# Mutating a minibinder against a bacterial OB-fold protein

The target was a bacterial OB-fold domain-containing protein from Burkholderiales.

Target sequence: MKRILIAAVLTATAVMAQAQYVGPSTVPATTVKALTEQGKDDQHAVLRGKIVNSVGHERYQFDDGTGQIRIKIDKKLWPAGQPVDASTQVELLGEYDKELFGDSKFKVKQIRIL

Starting binder sequence: DIKYYVKTYLYTILYYYVTYKINKKIYKFLASGGGSEDDLKKLIDDLADVLKNAKLFEEFIEKVVAALQ

The predicted pose of the binder on its target:
Amino acid sequence: MKRILIAAVLTATAVMAQAQYVGPSTVPATTVKALTEQGKDDQHAVLRGKIVNSVGHERYQFDDGTGQIRIKIDKKLWPAGQPVDASTQVELLGEYDKELFGDSKFKVKQIRIL
Amino acid sequence: DIKYYVKTYLYTILYYYVTYKINKKIYKFLASGGGSEDDLKKLIDDLADVLKNAKLFEEFIEKVVAALQ
């Protein structure tokens, strides 16, 4: 019991240390189709497309021409003074939250208007 | 009875999956500092999603078990 918990904590710590890096990205852009077909849980990714509608409670649908994926955007991440609508091309940096049942989603960490 | 064994096996998988997801959400919360009311609210939201998806999995299990009639 203690050894299993310690191993899980160490694994999570290593992942979170990588997630704190916010400098220039070498993460290649990918597609919604690639994420949904081959993406791994907690995989970091860059997506480019449009936020096509709200589905409530900080959740939205995102479309990049290859597919649609549910995204979650903390309200503090929105660009100040620049409204984003369904026609706005954006770049999203975030993590893929893979689910066995229910909708997988992309948890956004940064938004950039293109 | 095969129905009993299939049900027990699938619920065991559900238990491990839910435990895995909950543990990951908690560890990410703790690693982010975890001190603010906003951080706690986000954790509660994440856990609500885990439970919602667990209910969908449970519904699938019951359909599989019912089909073994």
């Amino acid at each position: 019991m203690k050894r299993i918990l310690i191993a899980a904590v160490l694994t999570a710590t290593a992942v979170m240390a990588q997630a704190q890096y916010v400098g220039p990205s070498t993460v290649p852009a990918t597609t919604v189709k690639a994420l949904t077909e081959q993406g791994k849980d907690d995989q970091h990714a860059v997506l480019r497309g449009k936020i096509v509608n709200s589905v409530g409670h900080e959740r939205y649908q995102f479309d990049d021409g290859t597919g649609q994926i549910r995204i979650k955007i903390d309200k503090k991440l929105w660009p100040a003074g620049q409204p984003v609508d369904a026609s706005t091309q954006v770049e999203l940096l975030g993590e893929y939250d893979k689910e066995l049942f229910g909708d997988s989603k992309f948890k956004v960490k940064q938004i950039r208007i293109l | 009875d095969i129905k009993y064994y299939v049900k027990t096996y699938l619920y065991t998988i559900l238990y491990y999956y839910v435990t895995y997801k909950i543990n990951k959400k908690i560890y990410k919360f703790l690693a982010s500092g975890g001190g603010s009311e906003d951080d706690l609210k986000k954790l509660i939201d994440d856990l609500a999603d885990v439970l919602k998806n667990a209910k969908l999995f449970e519904e699938f299990i019951e359909k599989v078990v019912a089909a073994l009639q």

All structures, and the score used to judge each mutant, were computed predictions rather than laboratory measurements.

## 1. Y17H+K41A+F57R

The binder mutant Y17H+K41A+F57R was inferior by the score to the starting sequence, which remained the working design. In helix 1, H17 kept a hydrogen bond to target E99 but lost the one to the L100 backbone. In helix 2, position 41 made no lasting contact either way, and R57 still lay against target F101. The binder shifted and its F60 left F101, but no single mutation could be blamed.

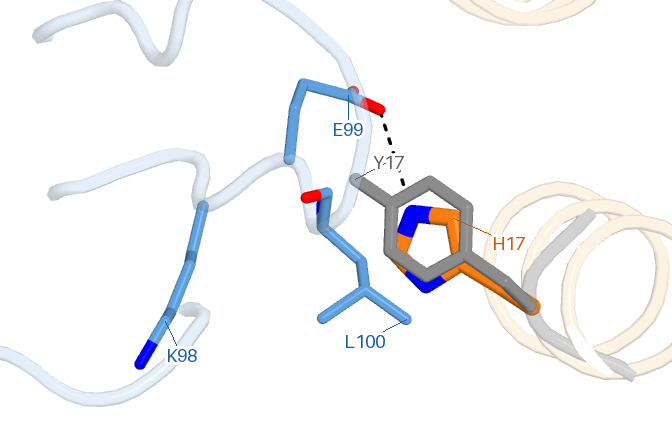
Y17H near target K98, E99 and L100, with the old binder laid onto the new pose (old side chain gray, new orange, target residues blue). Throughout, dashed lines are the polar contacts of just the one model drawn; the text follows the consensus of the predictions, so the two can differ.

## 2. K28L

K28L gave an inferior score. The lysine, in helix 1, had formed salt bridges with target D42 and E95, whereas leucine only grazed D42. The binder moved, and its Y20 lost a hydrogen bond to target D41. This acidic patch probably called for a positive partner.

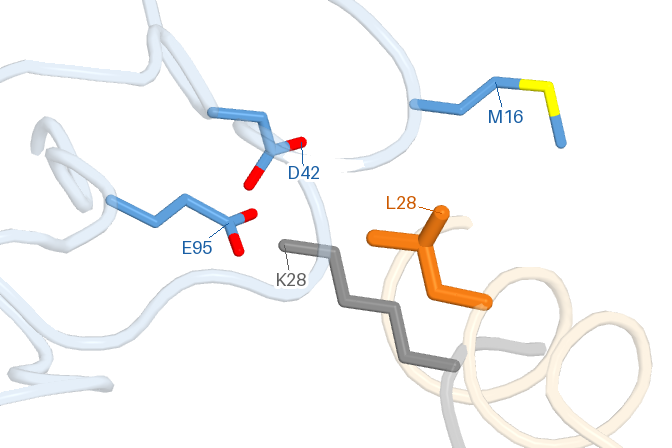
K28L with target M16, D42 and E95.

## 3. F57R

On its own, F57R was inferior by the score. Arginine preserved the packing against target F101 and added a hydrogen bond to its backbone. However, binder Y20 lost its bond to target D41 and binder N53 lost its packing against F101, which may have outweighed the gain.

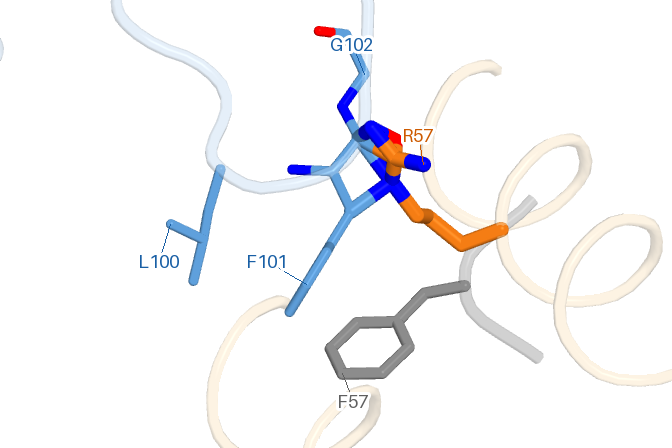
F57R beside target L100, F101 and G102.

## 4. Y17H

Y17H alone scored about level with the working design and was not kept. Like tyrosine, histidine rested against target L100 and bonded to its backbone, though the bond to E99 disappeared. Either polar ring seemed adequate, suggesting that this mutation had not by itself caused the decline in mutant 1.

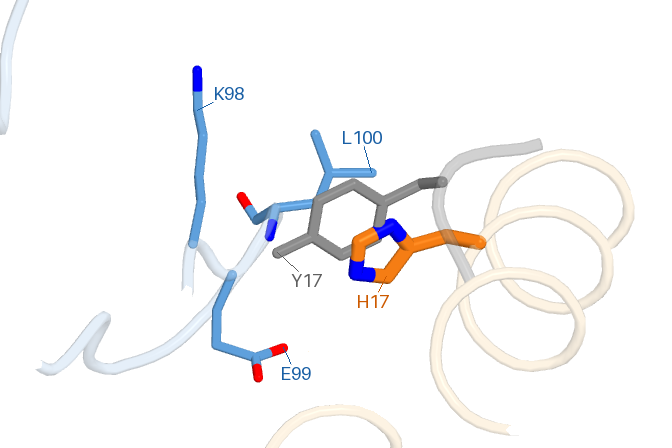
Y17H with target K98, E99 and L100.

## 5. N53R

By the score, N53R was inferior. The asparagine in helix 2 had bonded to target E99 and packed against F101. Arginine lay against E99 and bonded to the F101 and D103 backbones, but sat near the target's positive K105. The binder also shifted, breaking the salt bridge from its D49 to target R59, so the cost may have been electrostatic.

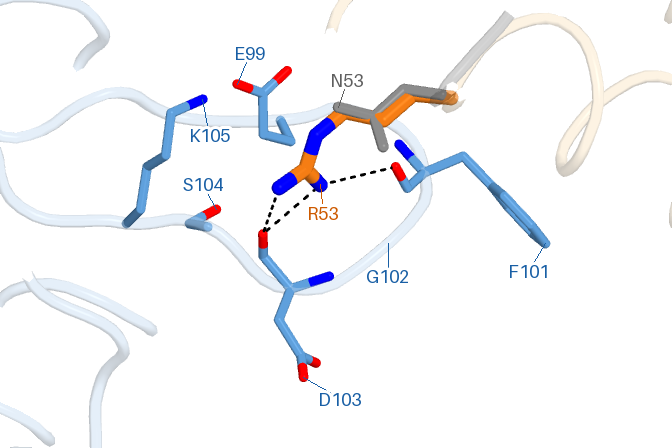
N53R among target E99, F101, G102, D103, S104 and K105.

## 6. K21Q+Y27W+F60Q

K21Q+Y27W+F60Q proved far inferior by the score, and the mutant could not be placed reliably on the target. In helix 1, K21 had formed salt bridges with target D41, D97 and E99 and bonded to the K98 backbone. Binder Y27 and F60 had packed against target V9 and F101, respectively. Removing a lysine from such acidic surroundings was a plausible cause, though it was not tested alone.

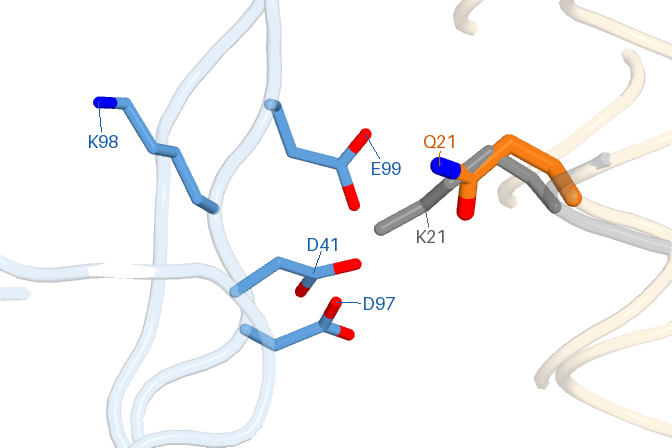
K21Q, laid onto the earlier design's pose, with target D41, D97, K98 and E99.

## 7. K28R+A31E+F57L

The score for K28R+A31E+F57L was inferior. Although still positive, R28 retained only the salt bridge to target E95, losing D42. Binder position 31 stayed out of steady contact, and L57 still packed against target F101. The missing bridge may have mattered, but the three effects could not be separated.

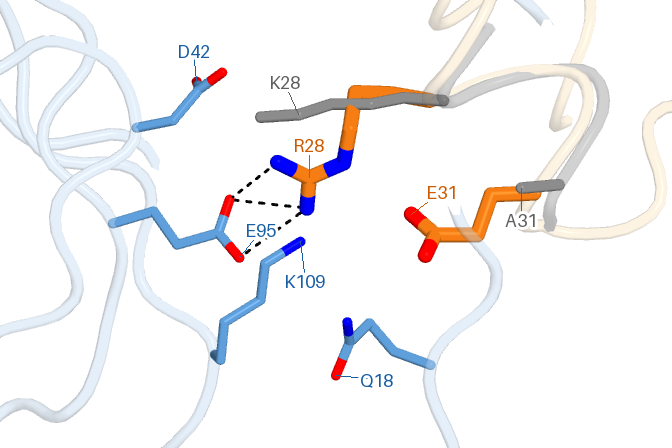
K28R and A31E with target Q18, D42, E95 and K109, the old binder laid onto the new pose.

## 8. K28F

K28F was inferior by the score. The ring gave up the bridges to target D42 and E95 and merely brushed K107 and K109. The binder shifted, pairing its D46 with target K72 and its L56 with target F101, apparently without making up the loss. As with leucine, a hydrophobic group seemed a poor substitute for the charge.

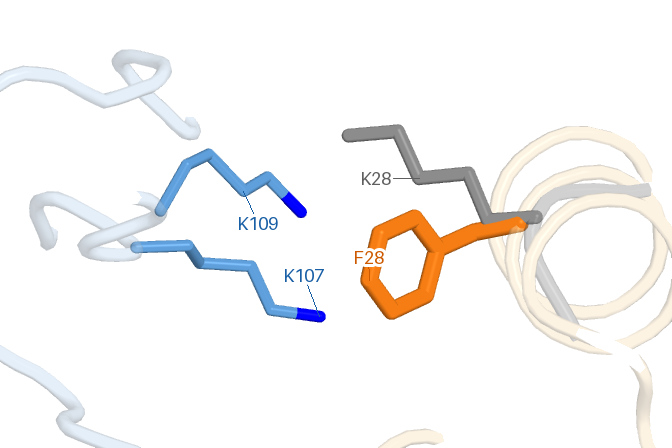
K28F near target K107 and K109, the old binder laid onto the new pose.

## 9. K25Y+K42N+N53R

K25Y+K42N+N53R was superior by the score and became the working design. Binder K25, in helix 1, had paired with target D97 but lain near the positive K107. Tyrosine instead packed against D97 and hydrogen-bonded to it. Likewise, binder K42, in helix 2, had paired with target D74 near K76, whereas asparagine bonded to both K72 and D74. Binder R53 repeated its contacts from mutant 5 and added a salt bridge to target E99.

The pose shifted, costing binder D45 its bridges to target R59 and K72, and binder D49 its bridge to R59. Since N53R alone had been inferior, the gain presumably required at least one lysine replacement, perhaps because neutral polar groups kept bonding while relieving repulsion.

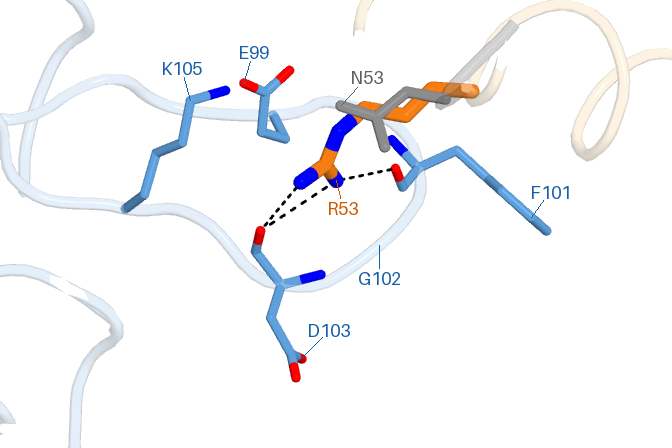
N53R with target E99, F101, G102, D103 and K105.

## 10. K24E+K28S+D45E

With K24E+K28S+D45E, the score was far inferior to that of the new working design, and no dependable pose emerged. In helix 1, K24 had bridged target D41, D42 and D97, while binder K28 had bridged D42 and E95. Binder D45 had scarcely reached target R59. Reversing one positive charge and removing another probably set the helix against the acidic patch.

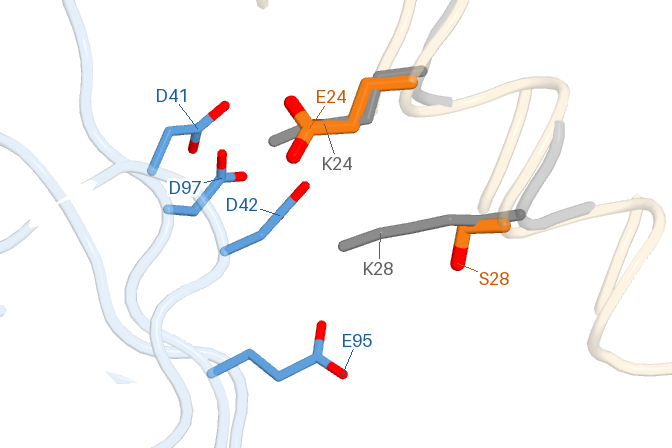
K24E and K28S, laid onto the earlier design's pose, with target D41, D42, E95 and D97.

## 11. Y25F+N42I+F57L

Y25F+N42I+F57L was far inferior by the score, and its placement was uncertain. The mutations removed the polar groups of Y25, which had bonded to target D97, and N42, which had bonded to target K72 and D74. They also replaced the ring resting on target L100 and F101. Lost hydrogen bonds offered a likely explanation, though no mutation was isolated.

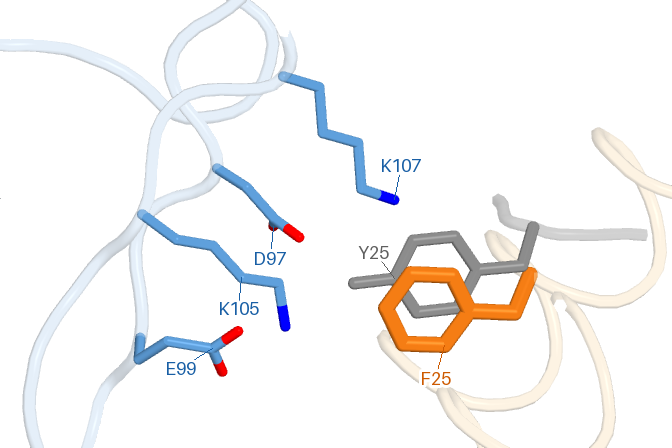
Y25F with target D97, E99, K105 and K107.

## 12. Y4E

Y4E left the score essentially unchanged and was not adopted. Neither side chain, near the start of helix 1, made steady contact with the target, which probably explained the tolerance.

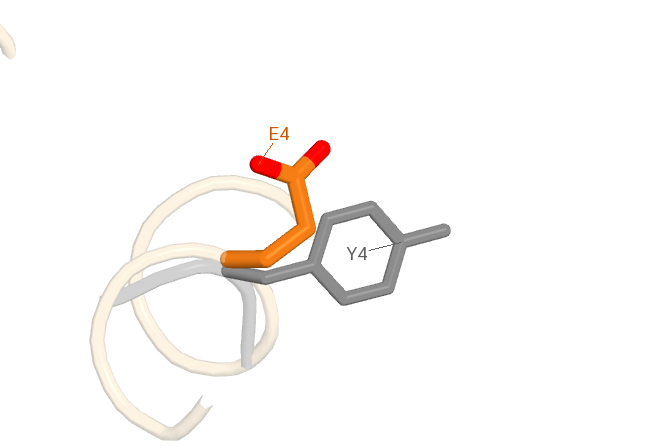
Y4E, the old binder laid onto the new pose, with no target residue close enough to draw.

## 13. D46E

D46E produced an inferior score. The longer acid in helix 2 kept the salt bridge to target K107, added one to K105 and remained near the negative D97. These contacts did not explain the decline.

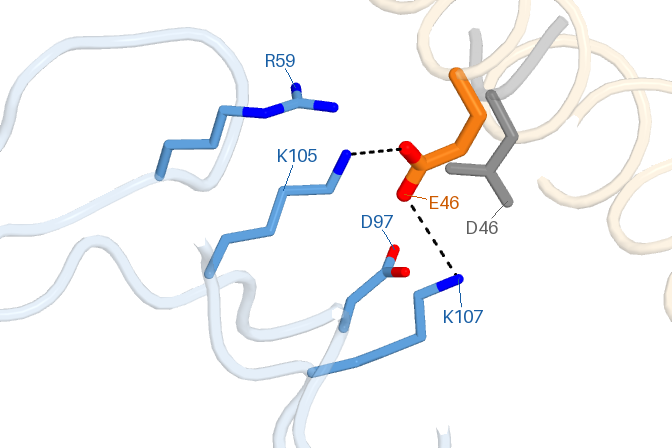
D46E among target R59, D97, K105 and K107.

## 14. K24S

By the score, K24S was inferior. Serine offered only a hydrogen bond to target D42, where lysine had packed against D42 and formed salt bridges with D41, D42 and D97. Reach and positive charge both appeared useful, consistent with mutant 10.

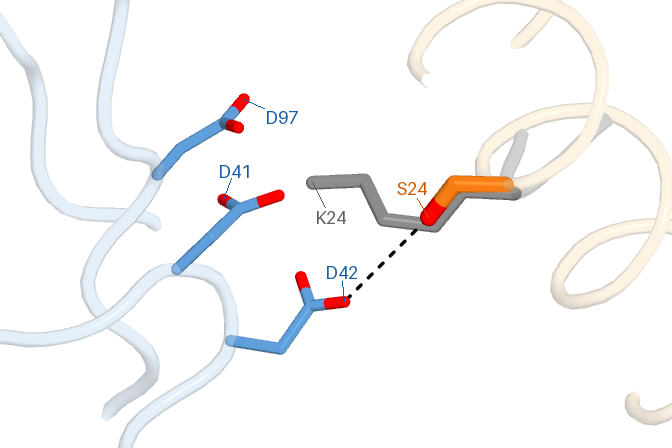
K24S facing target D41, D42 and D97.

## 15. R53K

R53K proved inferior by the score. Lysine kept the salt bridge to target E99 and the bond to the D103 backbone, but lost the bond to the F101 backbone. In this background, arginine's branched group of hydrogen-bond donors seemed to suit the loop better than a single amine.

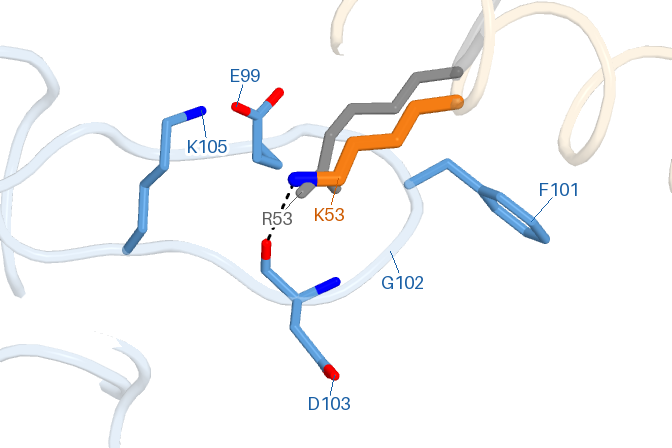
R53K with target E99, F101, G102, D103 and K105.

## 16. F57R

F57R, made in the working design from mutant 9, was superior by the score and was kept. Phenylalanine had packed against target L100 and F101, whereas arginine retained only F101. Binder L14 and Y17 gained contact with that ring as L56 and F60 lost it, and binder R53 lost its salt bridge to target E99. The same mutation had been inferior in mutant 3, so its benefit depended on the background, possibly through this repacking around F101.

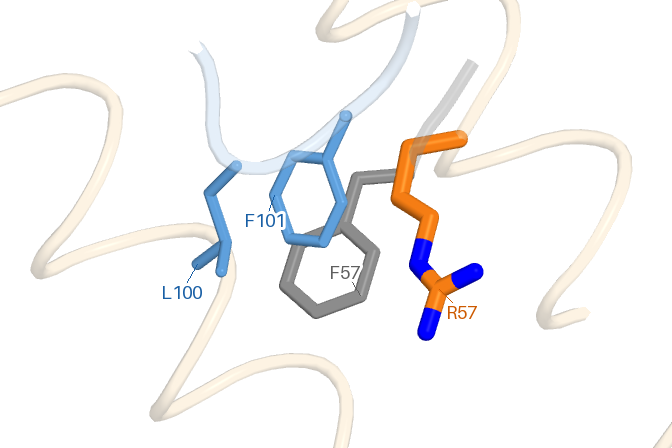
F57R beside target L100 and F101.

## What the target wants from a binder

The best design carried K25Y+K42N+N53R+F57R. It was far superior to the start by the score, and its interface was predicted with confidence.

Final binder sequence: DIKYYVKTYLYTILYYYVTYKINKYIYKFLASGGGSEDDLKNLIDDLADVLKRAKLREEFIEKVVAALQ

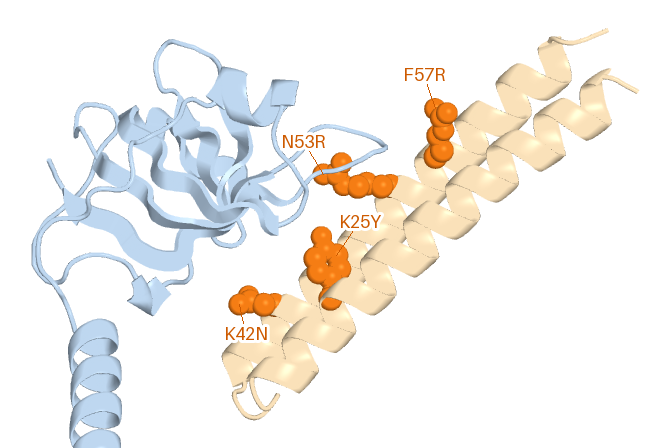
The final complex, with the target pale blue, the binder pale orange and side chains that differ from the start as orange spheres.

The predictions favored lysines at binder positions 24 and 28, and probably 21, facing the target's acidic D41, D42, E95, D97 and E99. Where target acids and lysines lay together, they favored neutral hydrogen-bonding residues, Y25 and N42, introduced together with R53. Binder D46 and D49 paired with target K107 and K105, with aspartate preferred to glutamate at 46.

Along the target loop from E99 to D103, the predictions accepted either tyrosine or histidine at binder position 17. They favored arginine at 53 and 57, but only in designs that also carried Y25 and N42. They disfavored replacing the lysines at 24 or 28 with uncharged residues and, on the weaker evidence of combined mutations, placing an acid at 24 or removing the polar groups at 25 and 42.